The starting design is a 64-residue helical minibinder directed at a flavin reductase family protein from Alphaproteobacteria.

Target sequence: MSKSLNARAFREALGGFATGVTIITTRDEAGDPIGVTASSFNSVSLDPPLVLWSLAKDSRSLPAFRAKGEFAVHVLANGQEHLADTFARSGEDKFKGQEWHESATGVPLFELFVARFECRTAHEYDGGDHVILVGEVTEFEAQDLPPLIYQGGAYGQYRRLETKAEDLGEPPLTGPNS

Starting binder: ESVYDRIMRQAGISARKYLAISRKSLARLEANGGSPKAIATVRNIVEYLERKVAANPDSDDDAQ

Structure prediction before any mutation:
């Protein structure tokens, strides 16, 4: 349409892809905890275990992520919308009133999540107006909680489809006696 | 309302489920040499939830 893509239409089209929601944490050189809400998280590799996400080049948090070289990804659960909003905005004291502890190297770790991945930065790539941060996963943990969904610029819930996908020959891992 | 009660209400999880999650986290921290502050933080969650569960032993499980 334009010399470049229509930015609003492009952003809306990108929002059609349903994602989870993450909060990604690190610590700056002054010792302050840093966290950013992101919907760009994805897997990269199982061996080595790699994940990625992207961060705007003009983010005030980027220097901390670069300097620390470590971060933790928290895949958010249903009901954590307020936490996602808190870390999506600029401001001080975002960690005030939250329950968290820190890793051995000082990275903030939230207590509830669908999954949490502790990472060291393996690669940084140019991604236009973003950088792509690839993390090698050094530790992970999962909890049995339903995920927070983001689609069309809005939060949503995951609902498992009640189809006959089981008829495709997938053996049950558990049965009536598990 | 405690912060833990708000978390449970917002996430739609029972005290028993949150307790099970928190106990696993505490055990991991203790086994991996978590700092005293990290252990204390998670222990406070566990102790609060143990009291909550004990006060209502017949409370609903995690079923929706």
């Amino acid at each position: 349409m334009s010399k470049s893509l229509n930015a609003r239409a492009f952003r809306e089209a990108l929002g059609g892809f349903a994602t989870g929601v993450t909060i990604i944490t690190t610590r700056d050189e002054a010792g302050d905890p840093i966290g950013v809400t992101a919907s760009s998280f994805n897997s990269v590799s199982l061996d080595p275990p790699l994940v990625l996400w992207s961060l705007a080049k003009d983010s005030r948090s980027l220097p901390a992520f670069r300097a620390k070289g470590e971060f933790a990804v928290h895949v958010l659960a249903n009901g954590q919308e307020h936490l996602a909003d808190t870390f999506a905005r600029s401001g001080e004291d975002k960690f005030k009133g939250q329950e968290w502890h820190e890793s051995a190297t000082g990275v903030p770790l939230f207590e509830l999540f669908v999954a949490r991945f502790e990472c060291r930065t393996a690669h940084e790539y140019d991604g236009g107006d973003h950088v792509i941060l690839v993390g090698e996963v050094t530790e992970f943990e999962a909890q049995d909680l339903p995920p927070l969904i983001y689609q069309g610029g809005a939060y949503g819930q995951y609902r498992r489809l009640e189809t006959k996908a089981e008829d495709l020959g997938e053996p049950p891992l558990t049965g009536p006696n598990s | 309302e405690s912060v833990y009660d708000r978390i449970m209400r917002q996430a739609g999880i029972s005290a028993r489920k949150y307790l099970a999650i928190s106990r696993k986290s505490l055990a991991r921290l203790e086994a991996n040499g978590g700092s005293p502050k990290a252990i204390a933080t998670v222990r406070n969650i566990v102790e609060y939830l143990e009291r909550k569960v004990a006060a209502n032993p017949d409370s609903d499980d995690d079923a929706q």

The structures and binding effects described here are model predictions, and experiments might show something different.

The binder lies against strands and loops rich in acidic residues. Its Ile7, Ile13, Tyr18 and Ile21 gather around target Leu112. From helix 2, Lys17 forms a salt bridge with target Asp144, and Arg28 does so with target Glu139 and Glu141. Leu29 and Ala38 rest on target His101. All substitutions below are in the binder.

## Position 10

Gln10, in helix 1, grazes target Asn78 and Gly79. Is any binding penalty predicted from p.Gln10His?

Yes, a penalty. His10 packs against target His82, but the added contact does not explain the loss. The starting design remains the current lead.

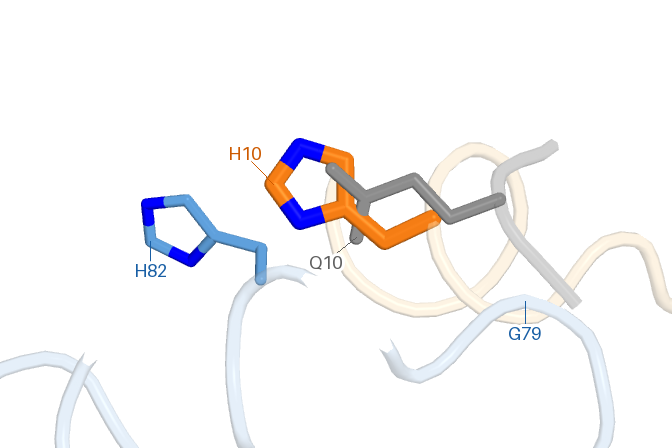
The p.Gln10His substitution near target Gly79 and His82, with the old side chain gray, the new one orange and target residues blue. In every panel, a dashed line is a polar contact in that particular model; the text follows the consensus of the predictions, so the two can differ.

## Positions 17 and 25

In helix 2, Lys17 holds both the side chain and backbone of target Asp144, while Ser25 brushes target Glu141 and Gln143. Would you expect p.Lys17Asn with p.Ser25Gln to push affinity up or down?

Sharply down, the prediction says, and the mutant cannot be placed reliably on the target. Short, neutral asparagine cannot form lysine's salt bridge, though either substitution could be responsible.

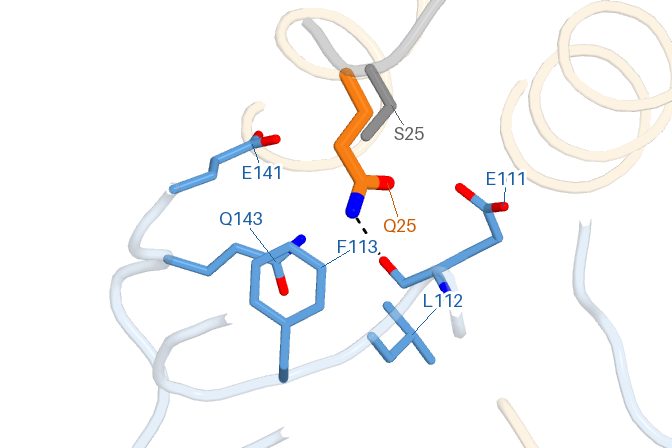
The p.Ser25Gln substitution with target Glu111, Leu112, Phe113, Glu141 and Gln143.

## Position 10 again

Gln10 sits at the rim, by target Asn78 and Gly79. Is p.Gln10Glu likely to harm predicted binding?

No, it is likely beneficial, and this mutant becomes the current lead. Glu10 only skims target Gly79 and His82. Its charge might suit the histidine, but such light contact leaves the reason uncertain.

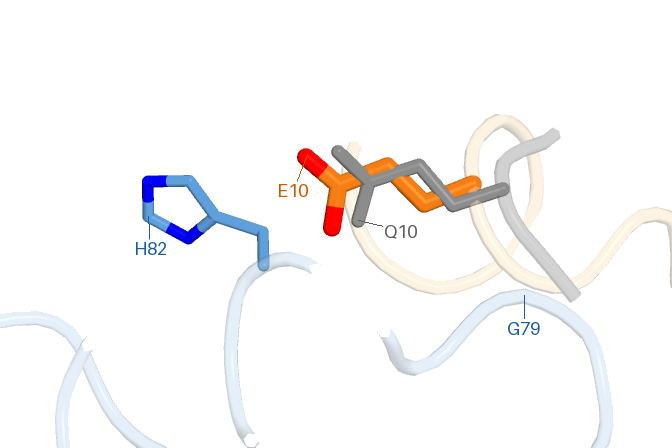
The p.Gln10Glu substitution beside target Gly79 and His82.

## Positions 25 and 41

Ser25 now hydrogen-bonds to target Glu141, and Thr41 in helix 3 rests on target His101. Is p.Ser25His with p.Thr41Gln favourable or unfavourable for modelled binding?

Strongly unfavourable, with no dependable bound arrangement. Both side chains grow, so crowding at either site is plausible.

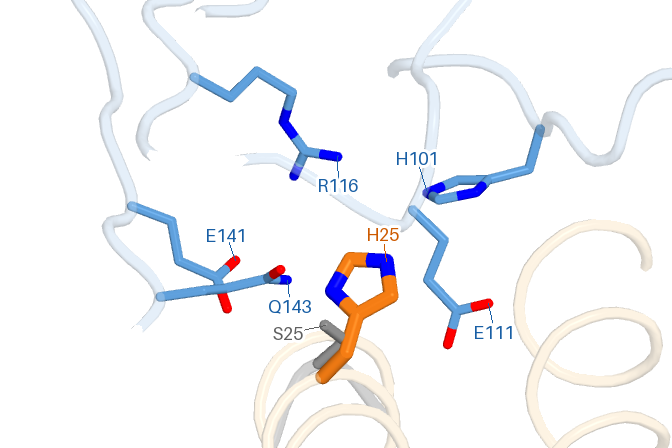
The p.Ser25His substitution amid target His101, Glu111, Arg116, Glu141 and Gln143.

## Positions 6 and 10

Arg6 in helix 1 hydrogen-bonds to the backbone of target Gly97, and Glu10 skims target Gly79 and His82. Would swapping the current lead for the p.Arg6Ala, p.Glu10Asp mutant improve predicted binding?

No, it is a large setback. Ala6 makes no lasting contact, Asp10 stays peripheral, and Ile7 leaves target Leu112. A new salt bridge from Lys37 to target Glu102 does not compensate. Arg6 may help anchor helix 1, though it is not tested alone.

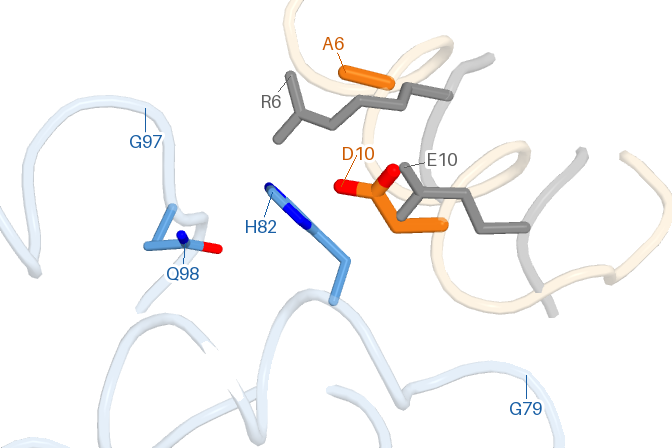
The p.Arg6Ala and p.Glu10Asp substitutions with target Gly79, His82, Gly97 and Gln98.

## Positions 13 and 28

Ile13, in a loop, touches target Leu112. Arg28 pairs with target Glu141 and bonds to the backbone of target Phe140. Is there any computed binding penalty from p.Ile13Tyr with p.Arg28Ser?

Yes, a heavy one, and the mutant's position on the target becomes uncertain. Serine lacks arginine's reach and charge, while tyrosine may fit poorly against the leucine.

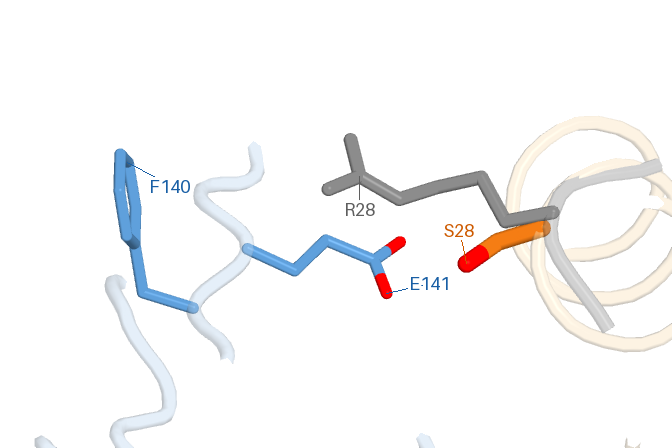
The p.Arg28Ser substitution, laid onto the earlier design's pose, by target Phe140 and Glu141.

## Position 25

Ser25 offers its small hydroxyl to target Glu141. In your view, does p.Ser25Gln alone move predicted affinity up or down?

Down. Gln25 bonds to the backbone of target Glu111 instead. Every mutant that enlarges this residue fares worse, suggesting that serine's short reach suits the site.

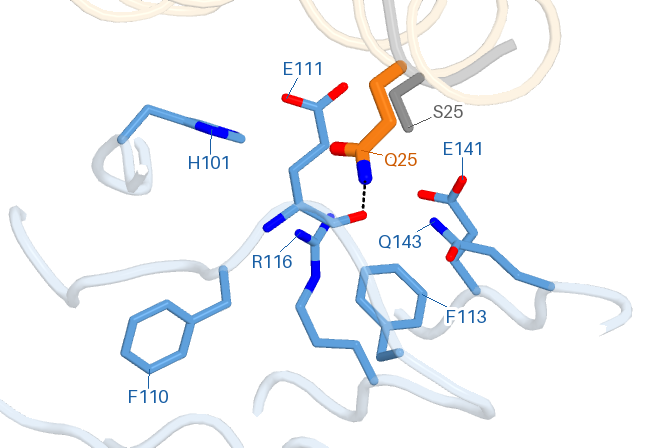
The p.Ser25Gln substitution among target residues including Glu111, Glu141 and Gln143.

## Positions 17 and 45

Lys17 grips target Asp144, and Ile45 in helix 3 lies against target Glu99 and Glu111. Is p.Lys17Arg with p.Ile45Asn likely to harm modelled binding?

Yes, it is likely harmful. Arg17 keeps the backbone hydrogen bond but loses the salt bridge, and Asn45 touches only target Glu99. Either loss could matter, and keeping a positive charge evidently does not guarantee keeping its pairing.

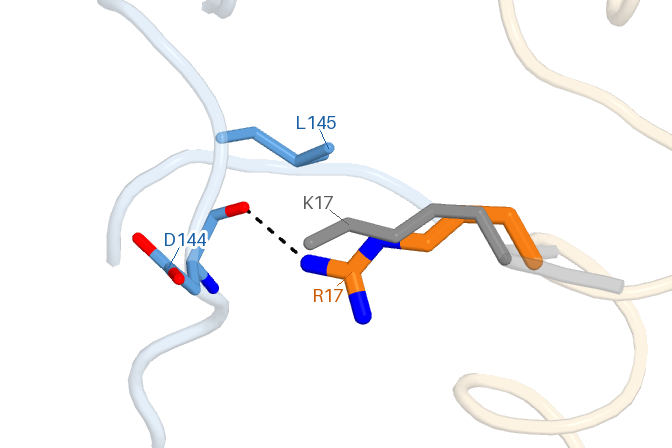
The p.Lys17Arg substitution beside target Asp144 and Leu145.

## Position 29

Leu29 in helix 2 leans on target His101. Would you call p.Leu29Tyr favourable or unfavourable for predicted binding?

Unfavourable. Tyr29 keeps that packing and adds hydrogen bonds to target His101 and Arg116, while Lys37 reaches target Glu102. These gains leave the decline unexplained, although accommodating a larger, more polar side chain may carry a cost.

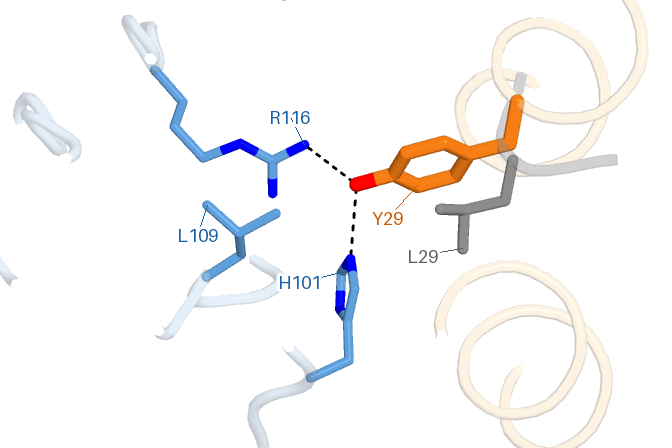
The p.Leu29Tyr substitution with target His101, Leu109 and Arg116.

## Positions 32 and 45

Asn32 in helix 2 hardly reaches target Glu139, and nonpolar Ile45 faces target Glu99 and Glu111. Would replacing the current lead with the p.Asn32Arg, p.Ile45Lys mutant improve computed binding?

Yes, and both substitutions are carried forward. Arg32 forms salt bridges with target Glu118 and Glu139, despite the like charge of target Arg116 nearby, and Lys45 pairs with target Glu111. Ile7 gains contact with target Glu99 as Ile21 leaves target Leu112. Charge complementarity probably drives the gain, but the credit cannot be divided.

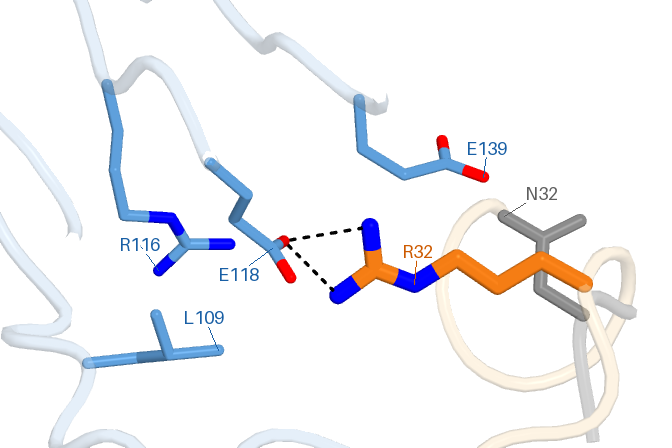
The p.Asn32Arg substitution with target Leu109, Arg116, Glu118 and Glu139.

## Positions 4 and 35

Tyr4 in helix 1 rests on target Glu99, while Ser35, in a loop, has no stable partner. Is any binding penalty expected from p.Tyr4Lys with p.Ser35Lys?

None. The prediction is a bonus, making this the current lead. Lys4 keeps the packing on target Glu99 and adds a salt bridge. Lys35 pairs with target Glu102 and lies against target Ala104, and Val3 settles on target Gly97. Together, the lysines seem to exploit previously unpaired acids.

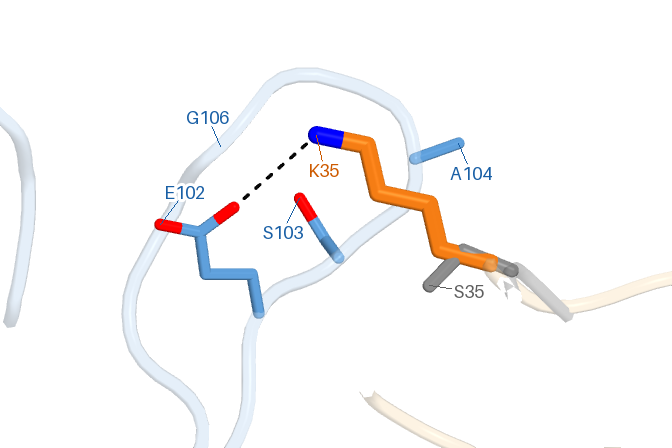
The p.Ser35Lys substitution by target Glu102, Ser103, Ala104 and Gly106.

## Positions 4 and 45

Lys4 and Lys45 pair with target Glu99 and Glu111, respectively. Which way do you think p.Lys4Arg with p.Lys45Asn pushes modelled affinity?

Far down. Arg4 preserves its salt bridge and Val3 picks up target Gln98, but Asn45 loses hold of the target. The missing pair at position 45 is the likelier cause, though it is not isolated.

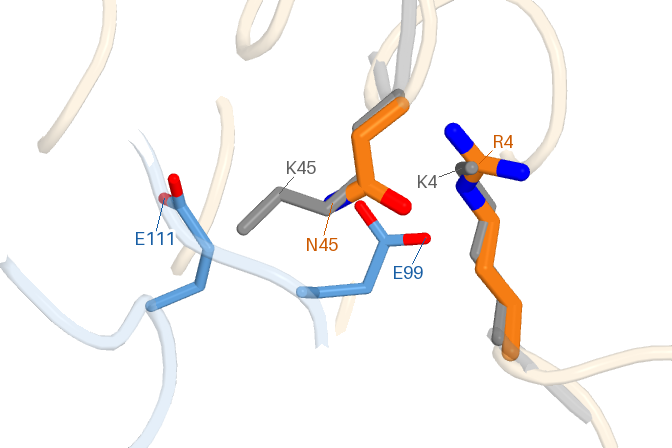
The p.Lys4Arg and p.Lys45Asn substitutions with target Glu99 and Glu111.

## Position 13

Ile13 belongs to the nonpolar cluster around target Leu112. Is p.Ile13His likely to harm predicted binding?

Yes, very much so, and no convincing complex emerges. Together with the earlier tyrosine mutant, this suggests that the site prefers a branched aliphatic side chain to a ring bearing polar atoms.

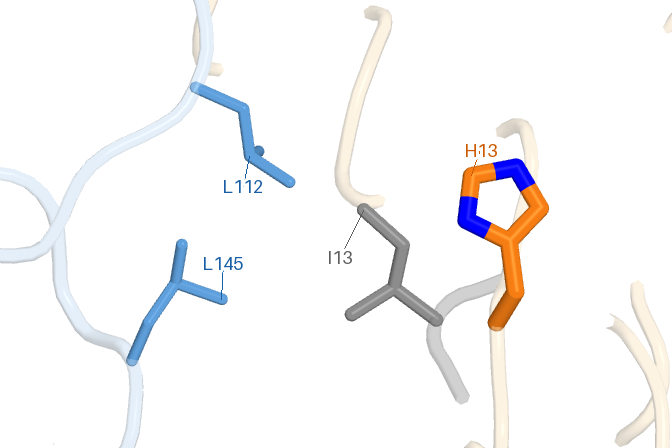
The p.Ile13His substitution, laid onto the earlier design's pose, near target Leu112 and Leu145.

## Positions 28 and 38

Arg28 engages target Glu139, Glu141 and the Phe140 backbone, while Ala38 in helix 3 sits on target His101. Is p.Arg28Lys with p.Ala38Glu favourable or unfavourable for computed binding?

Highly unfavourable. Lys28 merely packs on target Glu141, apparently unable to replace arginine's broad bonding group. Glu38 hydrogen-bonds to target His101, but Val42 loses that histidine and Lys35 loses target Glu102. Both substitutions may contribute.

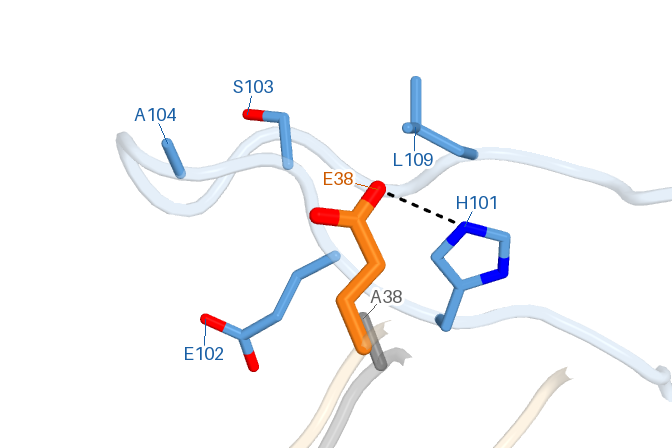
The p.Ala38Glu substitution with target His101, Glu102, Ser103, Ala104 and Leu109.

## Positions 10 and 45

Glu10 lightly touches target Asn78, Gly79 and His82, and Lys45 pairs with target Glu111. Would trading the current lead for the p.Glu10Ile, p.Lys45Arg mutant improve predicted binding?

No, it is a major setback. Ile10 grazes only target Gly79, while Arg45 forms salt bridges with target Glu99 and Glu111. The contacts explain little here, but giving up the previously helpful Glu10 may be costly.

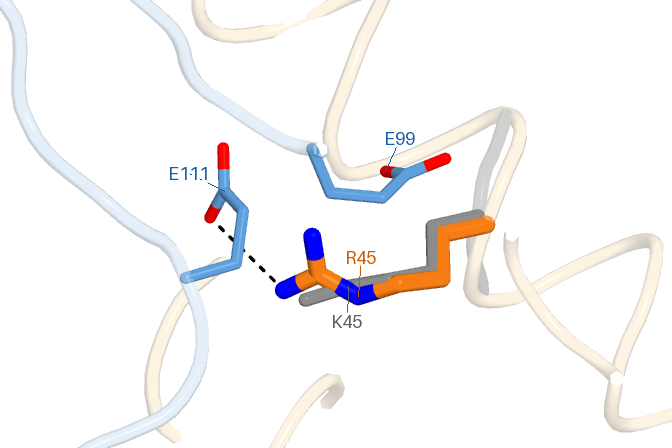
The p.Lys45Arg substitution with target Glu99 and Glu111.

## What the target favours

The best design carries p.Tyr4Lys, p.Gln10Glu, p.Asn32Arg, p.Ser35Lys and p.Ile45Lys. It is predicted to bind far better than the starting design, with a confidently modelled interface.

Final binder: ESVKDRIMREAGISARKYLAISRKSLARLEARGGKPKAIATVRNKVEYLERKVAANPDSDDDAQ

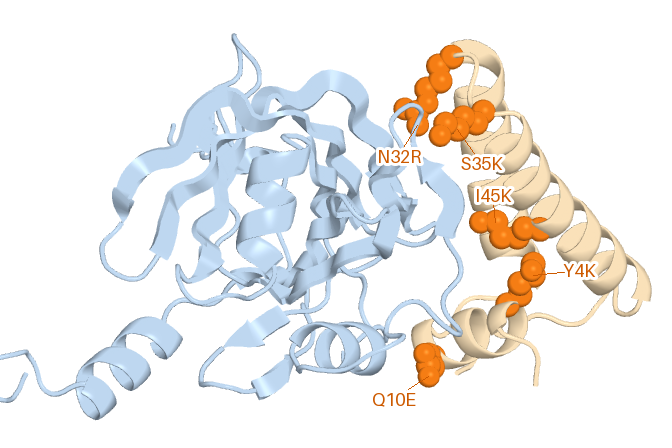
The final complex, with the target pale blue, the binder pale orange and side chains that differ from the start as orange spheres.

The predictions favour long, positive side chains facing the target's acids: Lys4 at Glu99, Lys17 at Asp144, Arg28 at Glu139 and Glu141, Arg32 at Glu118 and Glu139, Lys35 at Glu102, and Lys45 at Glu111. Most of this evidence comes from paired substitutions. Binder Arg6 adds a backbone hydrogen bond, and glutamate is the preferred residue among those tried at binder position 10.

They also favour aliphatic Ile13, alongside Ile7 and Tyr18, against target Leu112, and small Ser25 beside target Glu141. Target His101 appears well served by the binder's compact Ala38, Thr41 and Val42.

The predictions discourage rings at binder positions 13 and 29, extra bulk at 25, and shortening the positive side chains. Lysine and arginine should not be assumed interchangeable, and added contacts alone do not promise better predicted binding.